The binder covers a patch of CD209 antigen-like protein E, from Cyprinoidei, formed by two helices and the loops beside them, including both ends of the chain shown. The surface mixes aromatic and aliphatic side chains with charged ones and exposed backbone.

Target: MKNWSDSRQFCRDHGADLVIIKSKEKQSRVYSFIKENMGVSVWIGLSDIEIEGNMKWVDNSPLKEGFWLKGEPNDNGGNEDCVLMNTNPDLNNWNDISCSEKGRILCE

Starting nanobody (VHH): QVQLQESGGGLVQAGGSLRLSCAASGNISIIYFMGWYRQAPGKEREFVAGISVFGPKYADSVKGRFTISRDNAKNTVYLQMNSLKPEDTAVYYCAAFLVFSESPYWGQGTQVTVSS

Residues are numbered sequentially along each chain, not by an antibody scheme. Nothing here has been to the bench: the structures and all effects on binding are model predictions. Each design is built on the best so far, the working design, and compared with it.

We begin with F33→Y in CDR1, where the binder's phenylalanine rests on target A16 and E108. Taken alone, this variant is predicted to bind less tightly than the start. Tyrosine keeps both contacts, so they do not explain the loss; its hydroxyl may be awkward to accommodate.

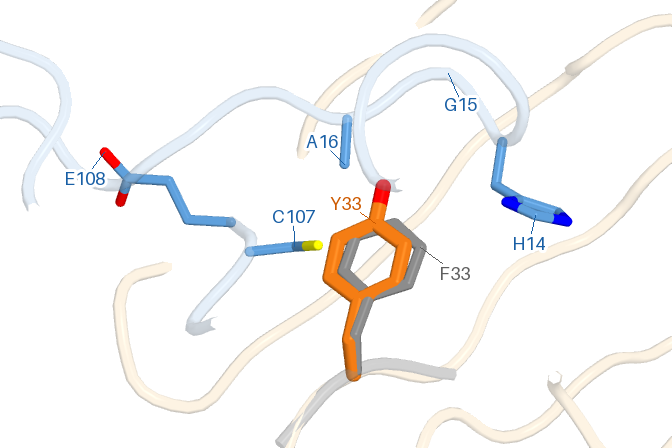
Binder F33→Y near target A16 and E108, with the old side chain gray, the new one orange and target residues blue. These views use one predicted model apiece and draw its polar contacts as dashes; the text counts only contacts that most of the models share.

Next come Y32→L and F100→E. The binder's Y32 lies against target F33, L106 and C107, and its F100, in CDR3, against M38 and R104. The computed result is a large loss, with no reliable placement of the binder. Both mutations remove a ring from a largely nonpolar contact, and either could be responsible.

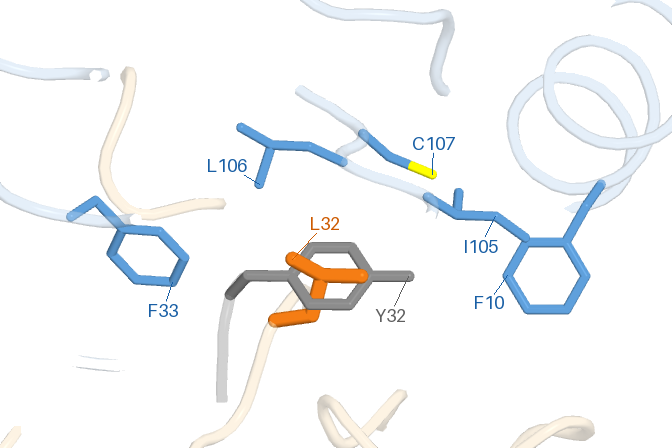
Binder Y32→L beside target F33, L106 and C107.

M34→T changes a CDR1 residue with no persistent target contact. With it, predicted binding goes up, and this becomes the working design. Threonine makes no lasting contact either. The effect is presumably indirect, perhaps through the way this position supports the loop.

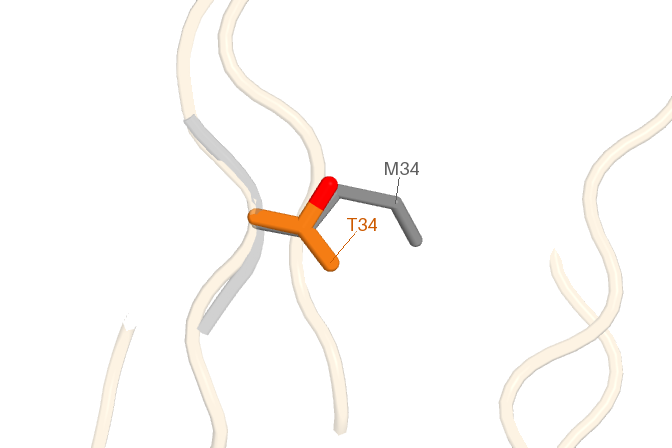
Binder M34→T, with no target residue close enough to draw.

V99→D replaces a CDR3 valine that touches target F33 and M38. This form is expected to grip far less tightly. Aspartate loses both contacts, and the binder's F100 also lets go of M38. A carboxylate probably prefers water to this greasy surface.

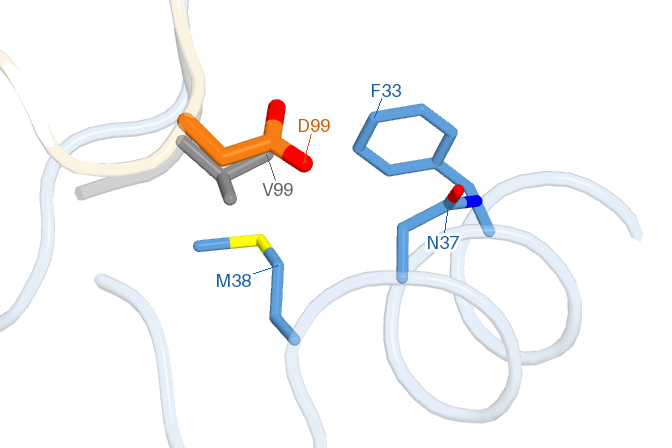
Binder V99→D near target F33, N37 and M38.

F54→Y alters the CDR2 ring nestled among target V19, K26, R29, V30 and L106. The modelled interaction loses a great deal of strength, and the binder finds no convincing position. One added hydroxyl is enough, which suggests a snug pocket with no room or partner for it.

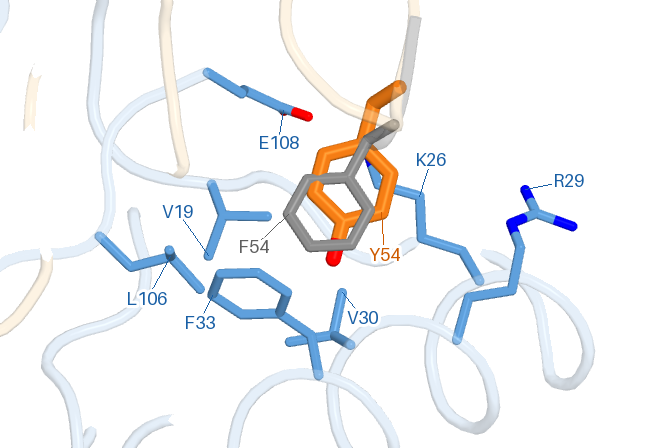
Binder F54→Y among target V19, K26, R29, V30 and L106.

F33→S returns to the binder's ring over target A16 and E108. On its own, it is predicted to bind much less tightly. The complex becomes uncertain, probably because serine leaves empty the space that the ring filled.

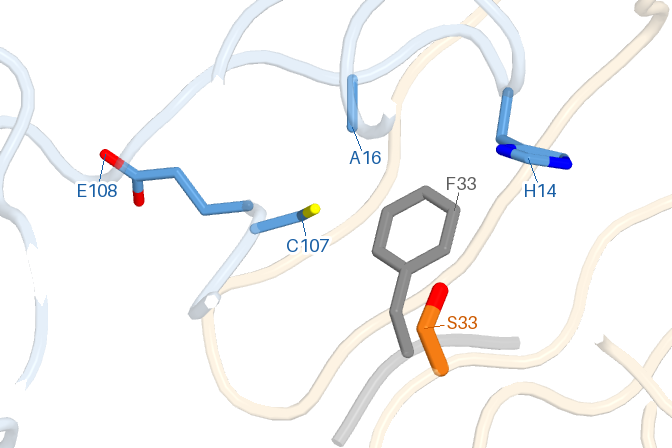
Binder F33→S near target A16 and E108.

F33→L is paired with F97→Q, changing the binder's contacts with target A16 and E108 and, from CDR3, with F10 and H14. The calculation gives a heavy loss and no dependable binding mode. Losing the first ring or putting a polar amide in place of the second could each account for it.

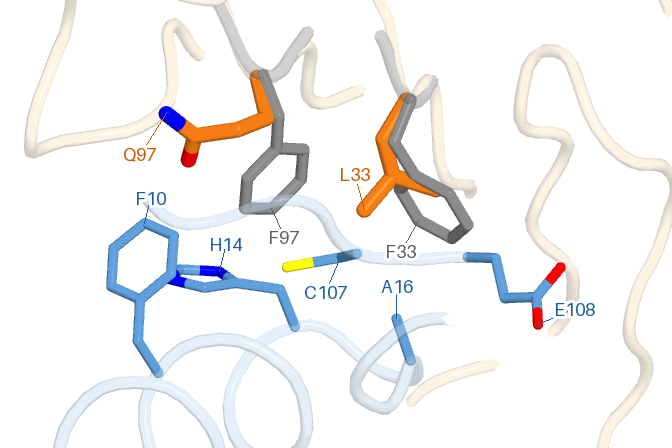
Binder F33→L and F97→Q with target F10, H14, A16 and E108.

V53→P and K57→R both fall in CDR2. The valine touches target F33 and hydrogen-bonds through its backbone to R29; the lysine touches A16 and bonds to the G15 backbone. Together they raise predicted binding, and both enter the working design. Proline stays on target F33, which the binder's F54 now also reaches, though its P104 leaves target F10. Arginine keeps A16 and bonds to the E108 backbone instead. A stiffer loop or the arginine's longer reach may be what helps.

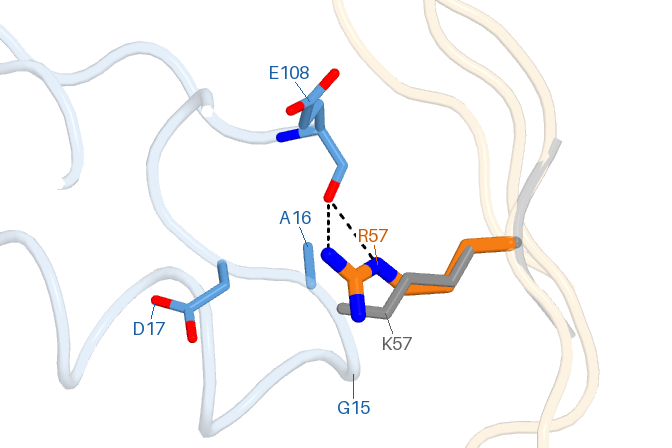
Binder K57→R near target G15, A16 and E108.

The next design combines S52→P, at a binder serine touching target E108, with F97→W, at the ring on F10 and H14. This form is computed to hold far less tightly, and has no well-defined pose. Proline could distort CDR2 and tryptophan could crowd its neighbors, but the pair cannot tell us which matters.

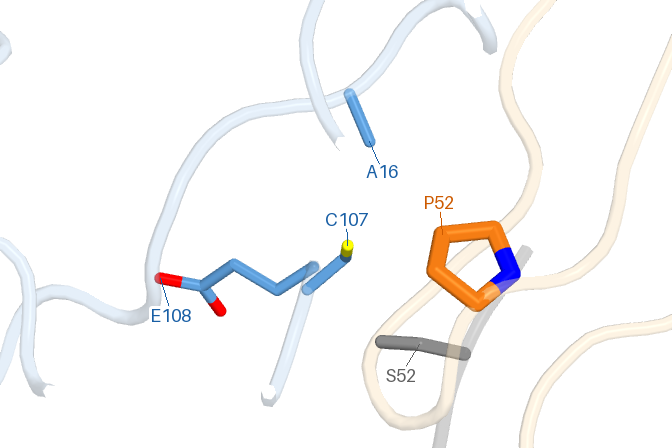
Binder S52→P near target A16, C107 and E108.

F97→W is then tried alone against target F10 and H14. The interaction is predicted to weaken sharply. Tryptophan keeps both contacts, but the binder's Y32 loses L106, its F54 trades R29 for E108, and its R57 gains a bond to the G15 backbone. The larger ring seems to nudge the whole binder, and could by itself explain the previous result.

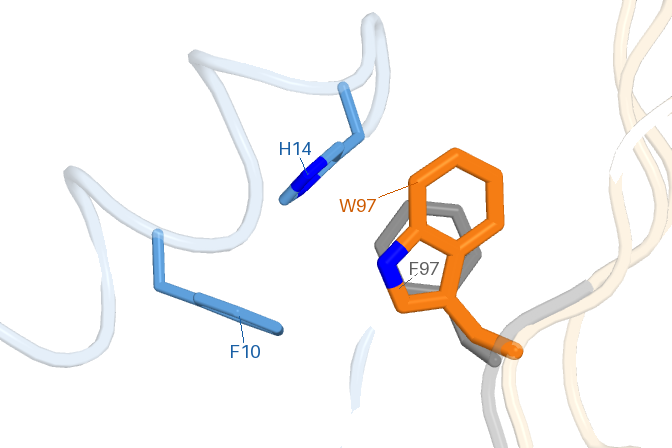
Binder F97→W against target F10 and H14.

I30→L and F97→V change a CDR1 residue touching target F33 and N37, and the ring on F10 and H14. This variant is expected to bind much less tightly than the working design. Binder L30 makes no lasting contact, and V97 reaches only F10. The binder's Y32 gains a bond to the C107 backbone and its P104 meets H14, while S52 loses E108 and F54 loses R29. Valine may be too short for this site.

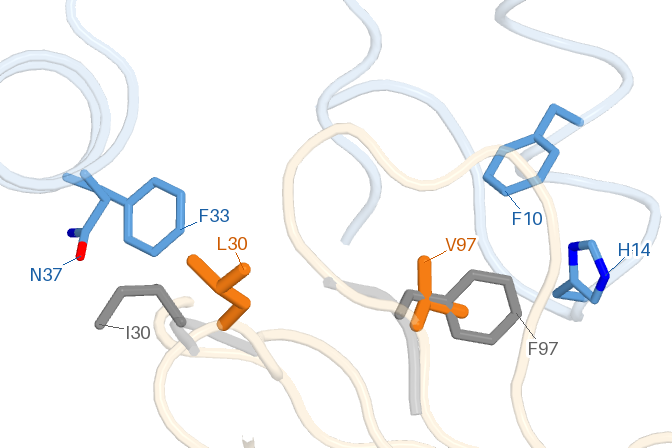
Binder F97→V and I30→L with target F10, H14, F33 and N37.

F33→V comes with R57→K, altering the binder's ring on target A16 and E108 and the arginine bonded to the E108 backbone. The predicted result is a large loss, and the binder cannot be placed with confidence. Lysine served in earlier designs, so I suspect the missing ring, though neither mutation is isolated.

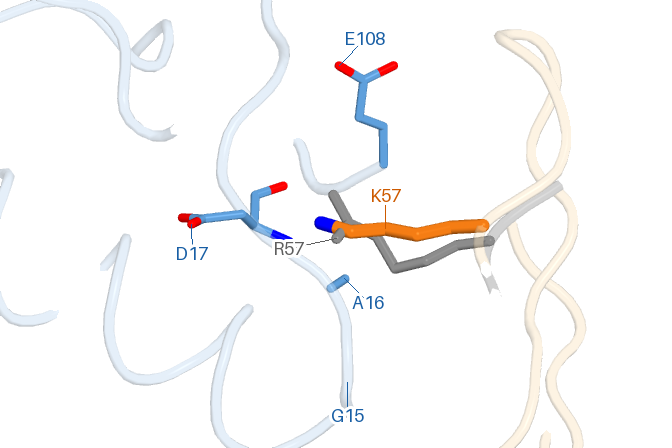
Binder R57→K near target G15, A16 and E108.

I30→L is now combined with F97→L, again changing the contacts with target F33 and N37 and with F10 and H14. Computed binding goes up, and both mutations join the working design. Binder L97 keeps F10 and H14 and adds C107, while L30 again lacks a stable contact. The binder's Y32 bonds to the C107 backbone, E102 meets K2, P104 meets H14, and S52 loses its hold on E108. Only position 97 separates this design from the valine one, so leucine is clearly favored over valine, probably because it fills the site without crowding it. What I30→L contributes is unknown.

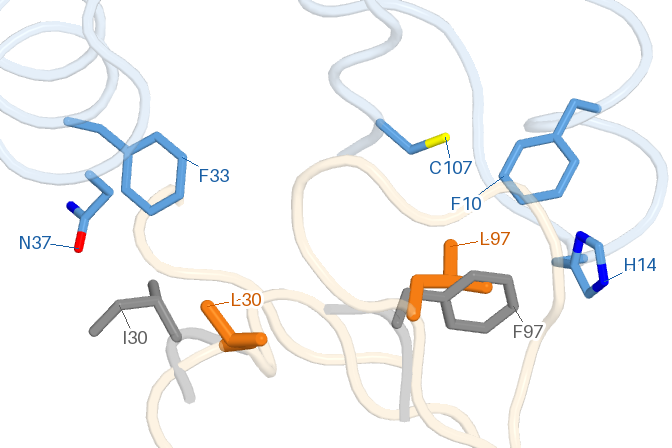
Binder F97→L and I30→L with target F10, H14, F33, N37 and C107.

F100→L replaces the binder's ring lying across target M38, V40 and R104. This form is modelled to grip more tightly, and it becomes the working design. Leucine keeps M38 and R104 but gives up V40, so added contact is not the explanation. A smaller nonpolar side chain may simply settle more easily.

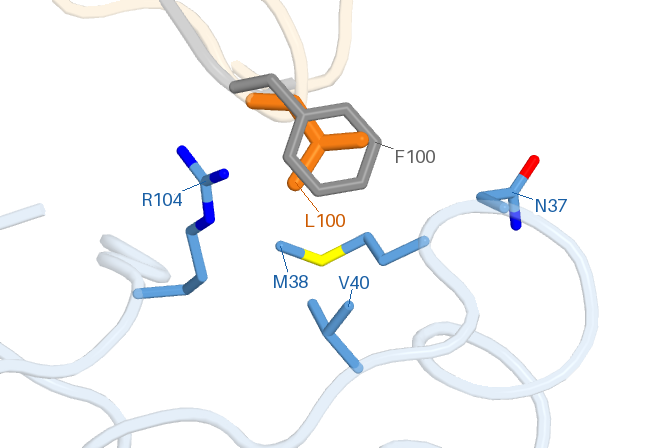
Binder F100→L near target M38, V40 and R104.

P53→V and R57→N revisit CDR2. Here the proline touches target F33 and has a backbone bond to R29, while the arginine touches A16 and bonds to the E108 backbone. The modelled interaction loses strength. Valine keeps the proline's contacts, but asparagine only grazes G15; the binder's S52 regains E108, and its F54 swaps E108 for R29. The shorter side chain at 57 is a likely cause, although losing the proline may count too.

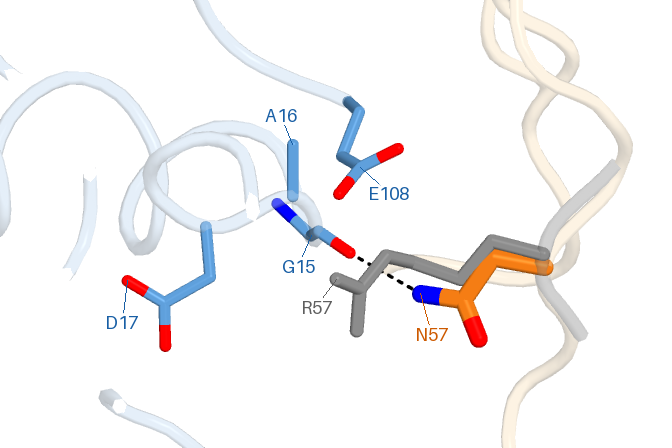
Binder R57→N near target G15, A16 and E108.

F54→I and L97→Y change the binder's ring in the pocket around target V19, V30 and L106, and its leucine on F10, H14 and C107. The variant is expected to bind far less tightly, with no trustworthy pose. Isoleucine may fill the pocket poorly, and tyrosine may be too bulky, as tryptophan seemed to be.

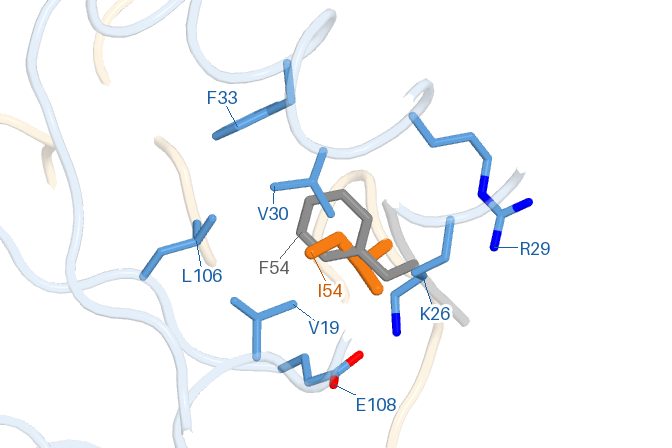
Binder F54→I among target V19, K26, V30, F33 and L106.

S52→D and L100→R put charges at a binder serine that just brushes target C107 and E108, and at the leucine on M38 and R104. The prediction is a steep loss, and the binding mode is unresolved. Each new charge would sit near a like one, aspartate by E108 and arginine by R104, so either could be repelled.

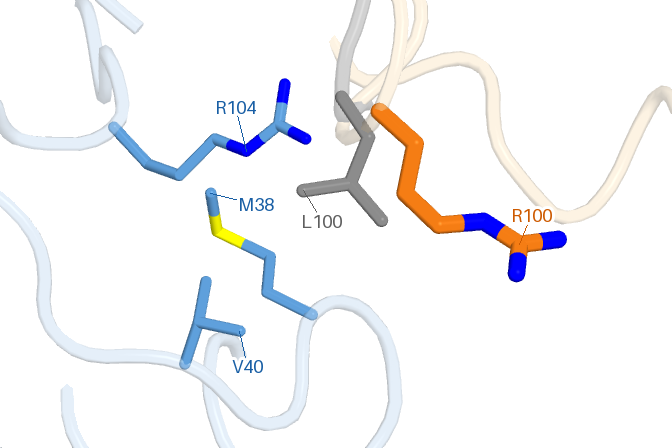
Binder L100→R near target M38, V40 and R104.

Y32→W and F33→N alter neighbors in CDR1. The tyrosine touches target F33, L106 and C107 and bonds to the C107 backbone; the phenylalanine covers A16 and E108. Predicted binding falls a long way. Tryptophan keeps the packing but not the hydrogen bond, and asparagine only skims C107. The binder's P53 loses its bond to R29, L97 loses C107 and L100 loses M38. The pair appears to unsettle the interface well beyond CDR1.

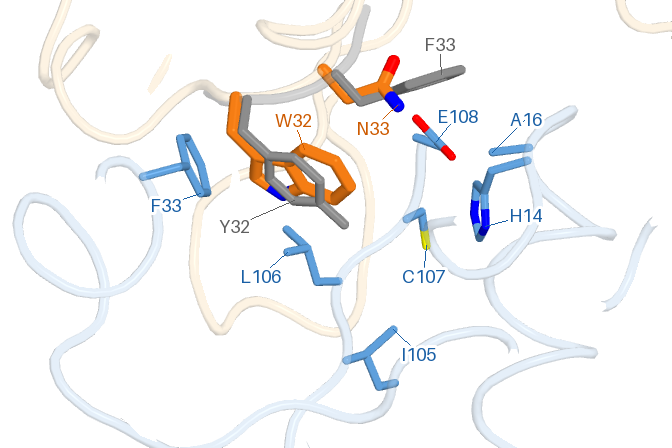
Binder Y32→W and F33→N with target A16, F33, L106, C107 and E108.

L100→I and P104→E change CDR3 residues that touch target M38 and R104, and H14, respectively. This form is predicted to grip less tightly. Isoleucine keeps M38 and makes a backbone bond to R104 in place of packing against it, while glutamate both touches and hydrogen-bonds to H14. The new bonds apparently do not make up for something else, perhaps leucine's fit or proline's rigidity.

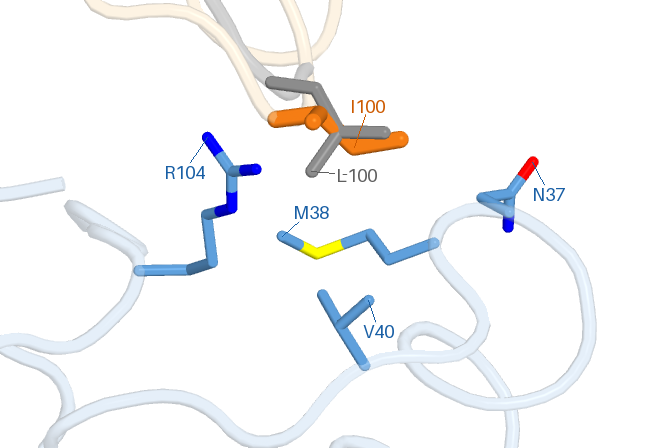
Binder L100→I near target M38, V40 and R104.

The best design overall carries I30→L, M34→T, V53→P, K57→R, F97→L and F100→L. It is predicted to bind far better than the start, and its interface is modelled with confidence.

Final nanobody: QVQLQESGGGLVQAGGSLRLSCAASGNISLIYFTGWYRQAPGKEREFVAGISPFGPRYADSVKGRFTISRDNAKNTVYLQMNSLKPEDTAVYYCAALLVLSESPYWGQGTQVTVSS

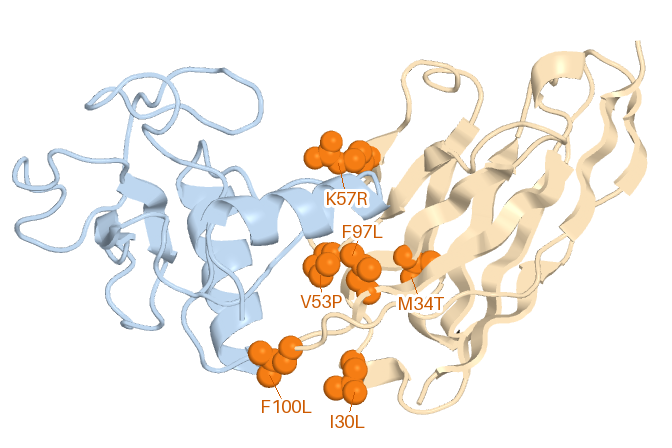
The final complex, with the target pale blue, the binder pale orange and the side chains that differ from the start as orange spheres.

For this target, the predictions favor closely fitted nonpolar side chains with hydrogen bonds to exposed backbone around them. The binder does best with phenylalanine at 54, in the pocket by target V19, V30 and L106, and at 33, over A16 and E108. Its Y32 supplies both a ring and a bond to the target's C107 backbone. CDR3 suits moderate aliphatic residues: leucine at 97 against target F10, H14 and C107, valine at 99 against F33 and M38, and leucine at 100 against M38 and R104.

Proline at 53 and arginine at 57 are favored as a pair, and threonine at 34 helps without a lasting contact. At the edges, framework Y37 and F47 meet target H14 and G15, and binder E102 forms a salt bridge with K2, though none of these was varied. The predictions argue against a hydroxyl on the binder's rings at 33 or 54, a small residue at 33, tryptophan or valine at 97, and aspartate at 99. Charges at 52 and 100 also look unpromising, but were tried only alongside other mutations.